Designing a small binder for the strand edge of an acyl-CoA thioesterase

An exposed beta strand poses a two-part chemical problem. Its backbone offers hydrogen bonds to a partner strand, while its side chains, here a mix of aromatic, polar and charged groups, need compatible neighbors of their own. The target is an acyl-CoA thioesterase from Gammaproteobacteria, possibly one domain of it, and the binder is an 80-residue miniprotein. All structures and outcomes here come from a prediction model, so real binding may differ.

Target sequence: MRLTNSQTIMNWDYLEPYTSELNVTHSDIDGMGHANNTCYAIWCENCAWKHSEDLGLTLQDYQRLDRGVVVHKASYNYLLPAFENNQLMIATWLTNCDYKLRLERRFQVINLQTKQTLMKAHWLMICTVLSTGKPARFPSKFIEVYGSAIVPSK

Starting binder: QGELEMDVGRPLAPETEELLEANKKEALANYDALKKENPDKPPQELMLVRSYDEEKNTSQLTVFSVDPDGKLTVSQRESN

Modelled complex:
Amino acid sequence: MRLTNSQTIMNWDYLEPYTSELNVTHSDIDGMGHANNTCYAIWCENCAWKHSEDLGLTLQDYQRLDRGVVVHKASYNYLLPAFENNQLMIATWLTNCDYKLRLERRFQVINLQTKQTLMKAHWLMICTVLSTGKPARFPSKFIEVYGSAIVPSK
Amino acid sequence: QGELEMDVGRPLAPETEELLEANKKEALANYDALKKENPDKPPQELMLVRSYDEEKNTSQLTVFSVDPDGKLTVSQRESN
Repeated sequence: MRLTNSQTIMNWDYLEPYTSELNVTHSDIDGMGHANNTCYAIWCENCAWKHSEDLGLTLQDYQRLDRGVVVHKASYNYLLPAFENNQLMIATWLTNCDYKLRLERRFQVINLQTKQTLMKAHWLMICTVLSTGKPARFPSKFIEVYGSAIVPSK
Repeated sequence: QGELEMDVGRPLAPETEELLEANKKEALANYDALKKENPDKPPQELMLVRSYDEEKNTSQLTVFSVDPDGKLTVSQRESN
């Protein structure tokens, strides 16, 4: 069996990515002529929200449960610049969960024209009570949704 | 609730210095690993760590930045 060219060309770090396409716009460009590094954080946040929604968690669920996840530690690795009108694909994975209060998420951004990885990110997230901001155990809904979405290691 | 605080709570005094050094090492290790994978195009590493001070009811953001030359800088910001 032969893989398609798109599957062969995309060098994702993990299996089963959640992916989203985006374009680099003029407003993303800083005075250095390429996308501001802060754009990647925004793209990661948007991608993470879309992924959680696709998994079945809604804003109403967070509000009803009075629980959410907040980023405790984030690492961004900037490998190559992005330029105006580049077409990018961002991928995200849930990679680890302690089934208590900690959840890990990873991201990778690839330029669709060059097939090169531009950025990788890693989030360590902690479950919190929304009304107080304090750490708290996952409600069972979070364990069901996030736990079933953890991807296998390579 | 005390159970949850114990799960997240860590010693603060030497932990602050030790945690800072551990995070510096982590940021540099992330940079080194990616540099090995991409020897011709050195990366940049940005690592952010949020901590929460219950007594002050404030959060603090520590930023660890490793530039393409491997130079580490550390800055801290306080937020609500």

At the start, binder residues Q44, L46, L48 and R50 pair backbone to backbone with the target's Y78, Y76, A74 and H72. The binder's first helix lies near the target's K100 and R137, and its second reaches K73, N77 and L79. Each variant is compared with the reference, the best design so far.

What does E45L, in the binder's pairing strand, do? It scores level with the reference and is set aside. Glutamate hydrogen-bonds to the target's S75 and N77, whereas leucine only grazes Y76 and N77. Those side-chain bonds appear dispensable, perhaps because water can satisfy the same groups.

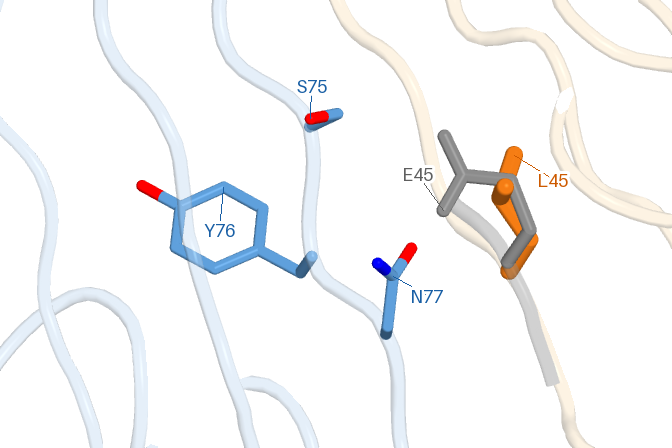
E45L near the target's S75, Y76 and N77, with the old side chain gray, the new one orange and target residues blue. Throughout, dashed lines are the polar contacts of just the one model drawn; the text counts only contacts that most of the models share.

How does L12F fare in the loop after the binder's first helix? It scores above the reference and is carried forward. Leucine has no steady contact, but phenylalanine rests against the target's V70 and P135. The binder shifts, and its D7 loses a salt bridge to the target's R137. The larger ring probably reaches a nonpolar patch that leucine leaves uncovered.

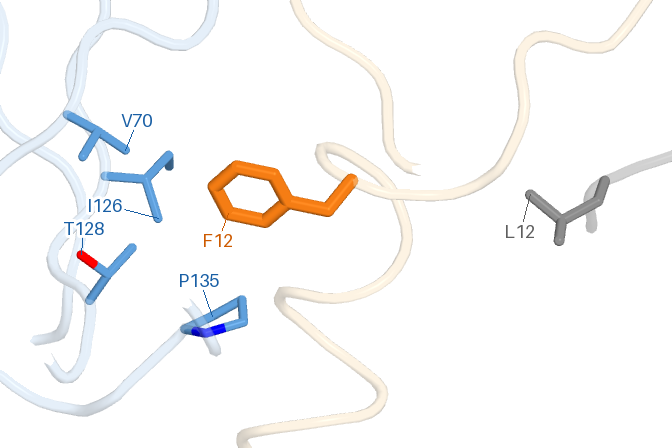
L12F with the target's V70, I126, T128 and P135, the old binder laid onto the new pose.

What about P43A, just before the pairing strand? This swap scores above the reference and joins L12F. Proline brushes the target's Y78 and L79, and alanine only Y78, so local contacts explain little. The binder moves, however: its V8 meets the target's K100 and its P11 meets I126 and P135, while its M47 leaves K73. Removing proline's rigid ring may let the whole binder settle differently.

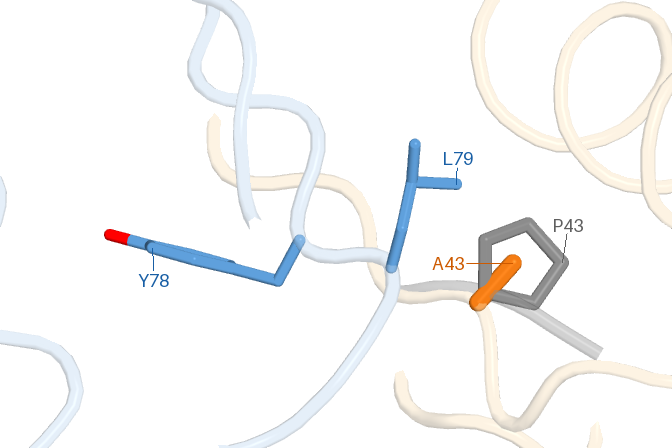
P43A beside the target's Y78 and L79.

What happens with E5Y in the first helix and K41D in the loop before the strand? The pair scores below the reference. Position 5 finds no steady partner either way, and aspartate barely reaches the target's L80, where lysine's long chain rests. The binder's V8 and P11 also lose packing as it shifts. A short acid may suit leucine poorly, but either swap could be responsible.

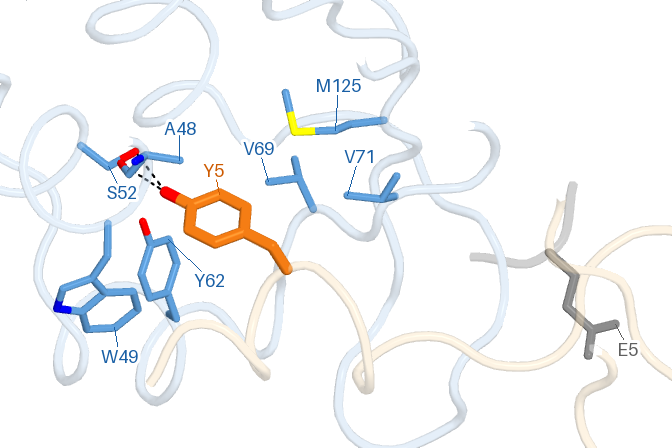
E5Y with target residues including W49, Y62, V69 and V71, the old binder laid onto the new pose.

Does the loop swap P11I change anything? The score is about the same. Isoleucine keeps proline's contact with the target's I126 and trades P135 for H72, while the binder's F12 loses V70. This looks like an even exchange of packing.

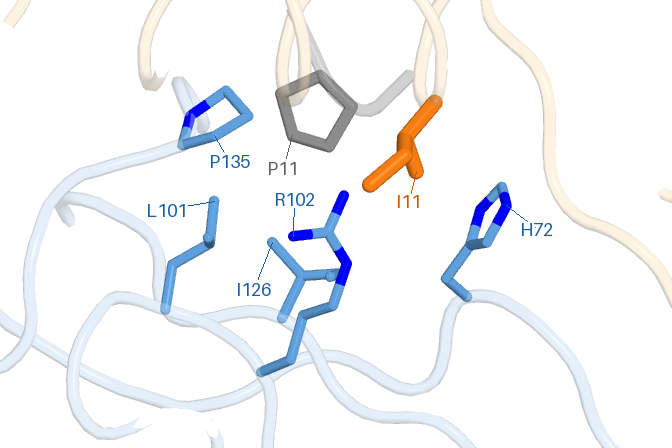
P11I among the target's H72, L101, R102, I126 and P135.

And D7A, in the first helix? It ties with the reference. In the current pose, aspartate again forms a salt bridge with the target's R137, while alanine has no steady contact. The ion pair seems to add little, as is common for charges exposed to water.

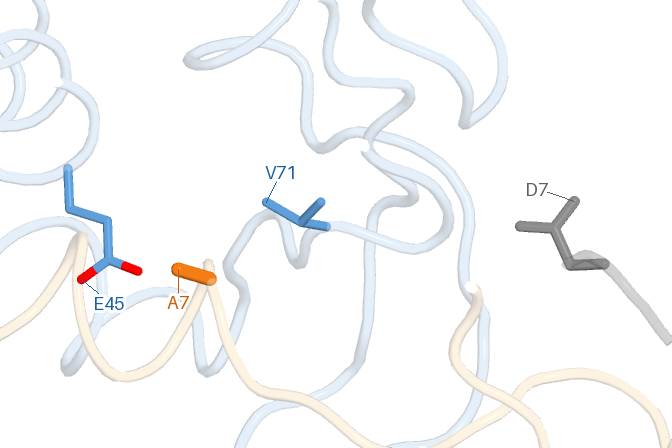
D7A with the target's E45 and V71, the old binder laid onto the new pose.

What comes of K41Y with Q44I, at the entry to the strand? The variant scores far below the reference. Tyrosine touches the target's L79 as well as L80, and isoleucine keeps glutamine's backbone bond and packing with Y78. Yet the binder shifts, and its P11 leaves the target's I126 and P135. The local contacts do not explain the drop, and neither swap can be singled out.

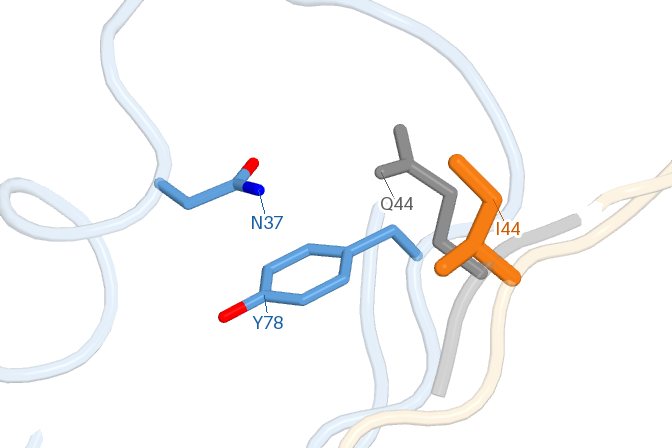
Q44I next to the target's N37 and Y78.

How about L34M, in the second helix? The score hardly moves. Methionine lies against the target's N77 and L79 just as leucine does, so a flexible nonpolar chain of similar size apparently serves equally well.

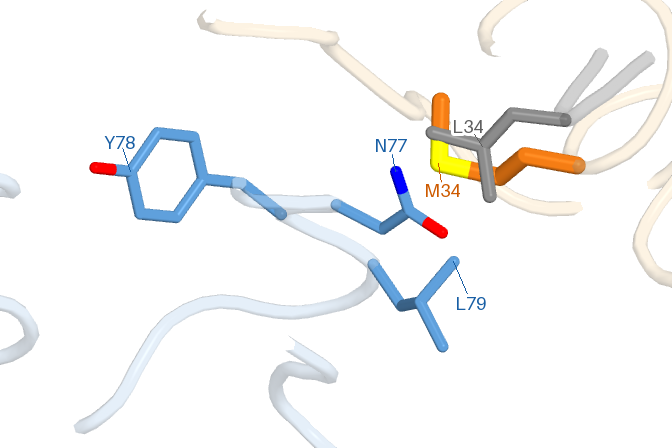
L34M against the target's N77, Y78 and L79.

What does reversing a charge with D7R do? It scores on a par with the reference. The salt bridge to the target's R137 disappears, arginine finds no steady partner, and the pose shifts. As with alanine, the acid appears optional.

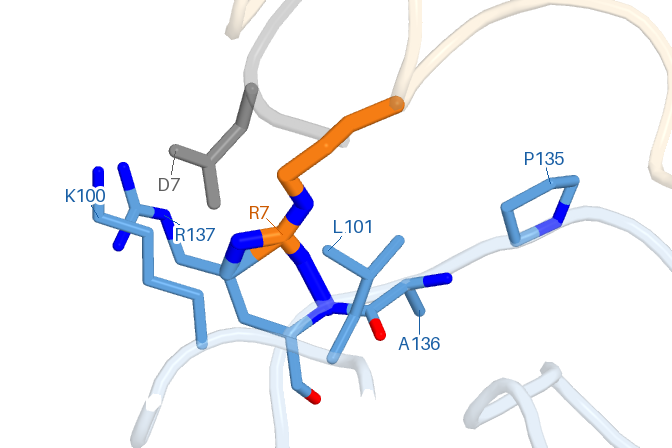
D7R near the target's K100, L101 and R137, the old binder laid onto the new pose.

Where does E5Y land when paired with D7V? Far below the reference. Tyrosine skims the target's V69, V70 and V71, valine gives up the R137 salt bridge, and the binder's V8 and P11 lose packing in a shifted pose. D7R loses the same contacts without penalty, so those losses are no explanation. E5Y, present in two poorer variants, is a suspect, though it is never tested alone.

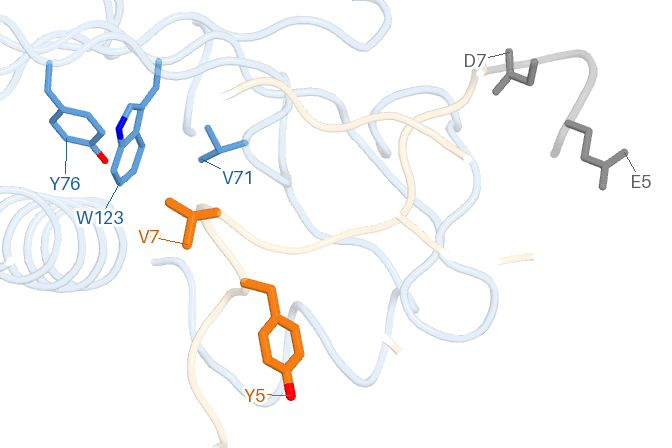
D7V and E5Y with the target's V71, Y76 and W123, the old binder laid onto the new pose.

What is the effect of A43W, at the loop's end? It scores far below the reference. Where alanine hardly meets the target, tryptophan presses on its H34, Y78 and L79 and adds a backbone bond to Y78. The pose changes, and at the strand's other end the binder's R50 stops packing on the target's H72. The bulky ring may gain its contacts by displacing the rest of the interface.

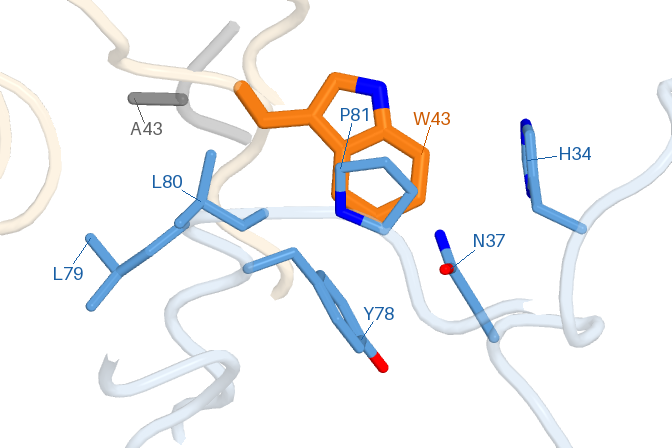
A43W among the target's H34, N37, Y78, L79, L80 and P81.

How does R50K do at the far end of the strand? It scores much like the reference. Lysine loses arginine's packing on the target's H72 but retains the backbone hydrogen bonds, which suggests that the backbone matters more here.

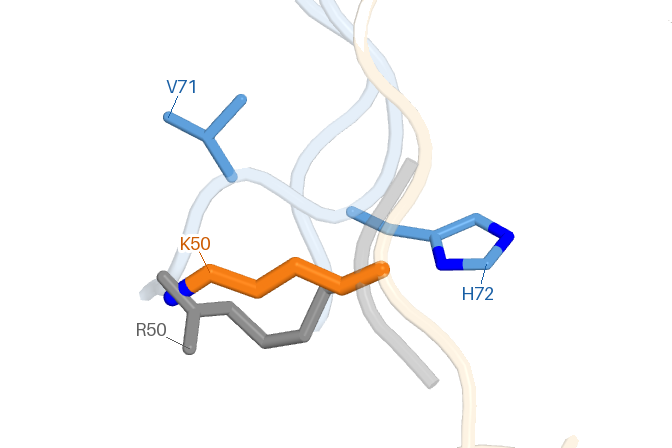
R50K beside the target's V71 and H72.

What about L34F, back in the second helix? It scores below the reference. Phenylalanine keeps leucine's contacts with the target's N77 and L79 and adds K120. Elsewhere, the binder's E54 gains a salt bridge to the target's K134, and its R50 loses packing on H72. Since methionine is tolerated, the rigid ring may simply fit less well.

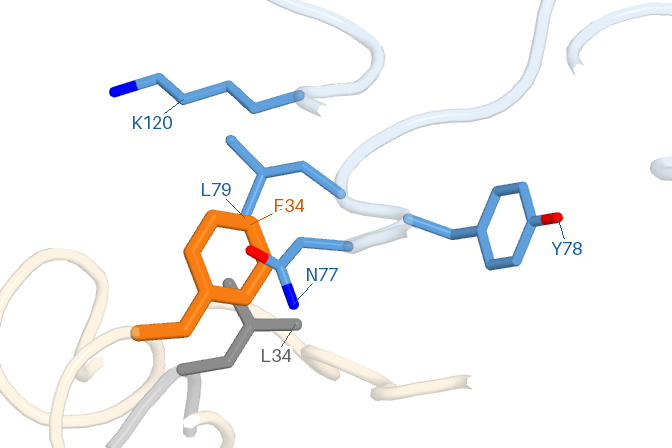
L34F with the target's N77, Y78, L79 and K120.

What follows from the neighboring strand swaps E45Y and L46Q? Together they score above the reference, and both are carried forward. Tyrosine packs on the target's S75 in place of glutamate's hydrogen bonds. Glutamine keeps the backbone bond to the target's Y76 and exchanges leucine's packing on Y76 and Y78 for a hydrogen bond to Y78. A ring on one face of the strand and an amide on the other may suit this mixed surface, but the credit cannot be divided.

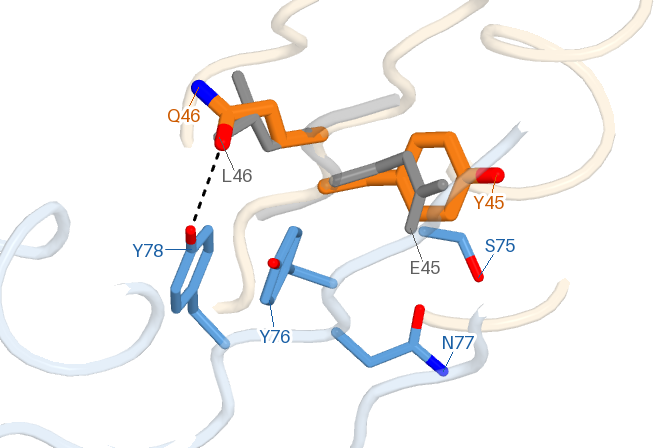
E45Y and L46Q across from the target's S75, Y76, N77 and Y78.

How do V8L in the first helix and the loop swap K41M fare? They score even with the new reference. Leucine adds the target's K100 to valine's contact with L101, and methionine adds L79 to lysine's contact with L80. The extra packing brings no evident gain.

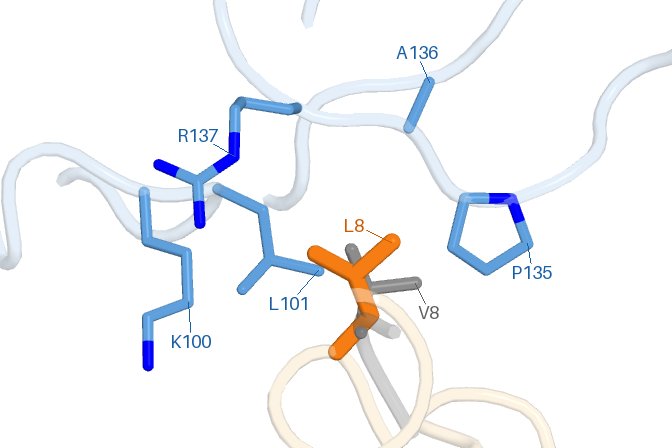
V8L near the target's K100, L101, P135 and R137.

And P11M in the loop, with L48I in the strand? The score is essentially unchanged. Methionine keeps the target's I126 and gains R102, but loses proline's P135 contact and backbone bond to H72. Isoleucine stops packing on the target's Y76 while still pairing with A74, so the strand's register survives.

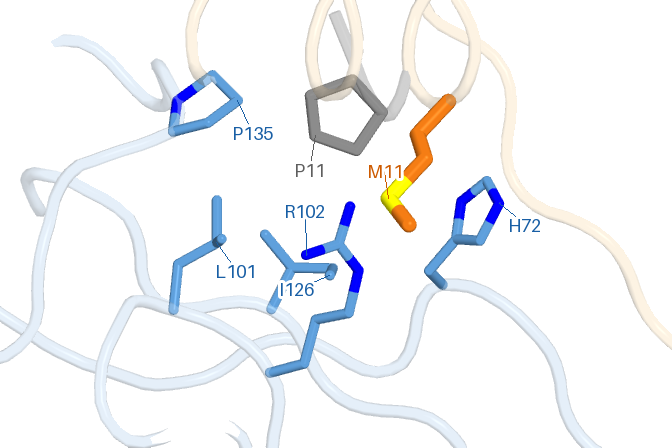
P11M among the target's H72, L101, R102, I126 and P135.

The best design overall carries L12F, P43A, E45Y and L46Q. It scores far above the start, and its predicted interface is confident.

Final binder: QGELEMDVGRPFAPETEELLEANKKEALANYDALKKENPDKPAQYQMLVRSYDEEKNTSQLTVFSVDPDGKLTVSQRESN

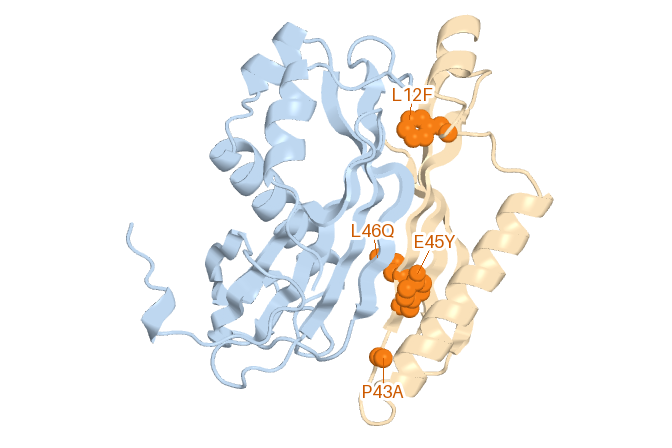
The final complex, with the target pale blue, the binder pale orange and side chains that differ from the start as orange spheres.

The predictions favor a binder whose positions 44, 46, 48 and 50 pair along the target's strand from Y78 to H72, with tyrosine at 45 and glutamine at 46 as a combination. They also favor an aromatic ring at binder position 12, which ends up against the target's V70, H72, I126, T128 and P135, with a nonpolar neighbor at 11. Position 43 does best small, and 34 suits leucine or methionine against the target's N77 and L79. The acids at 7 and 45 appear replaceable. The models disfavor tryptophan at 43, phenylalanine at 34, and the combinations containing E5Y or K41Y with Q44I. On this target, added bulk is predicted to help in particular places, and more contact alone is a poor guide.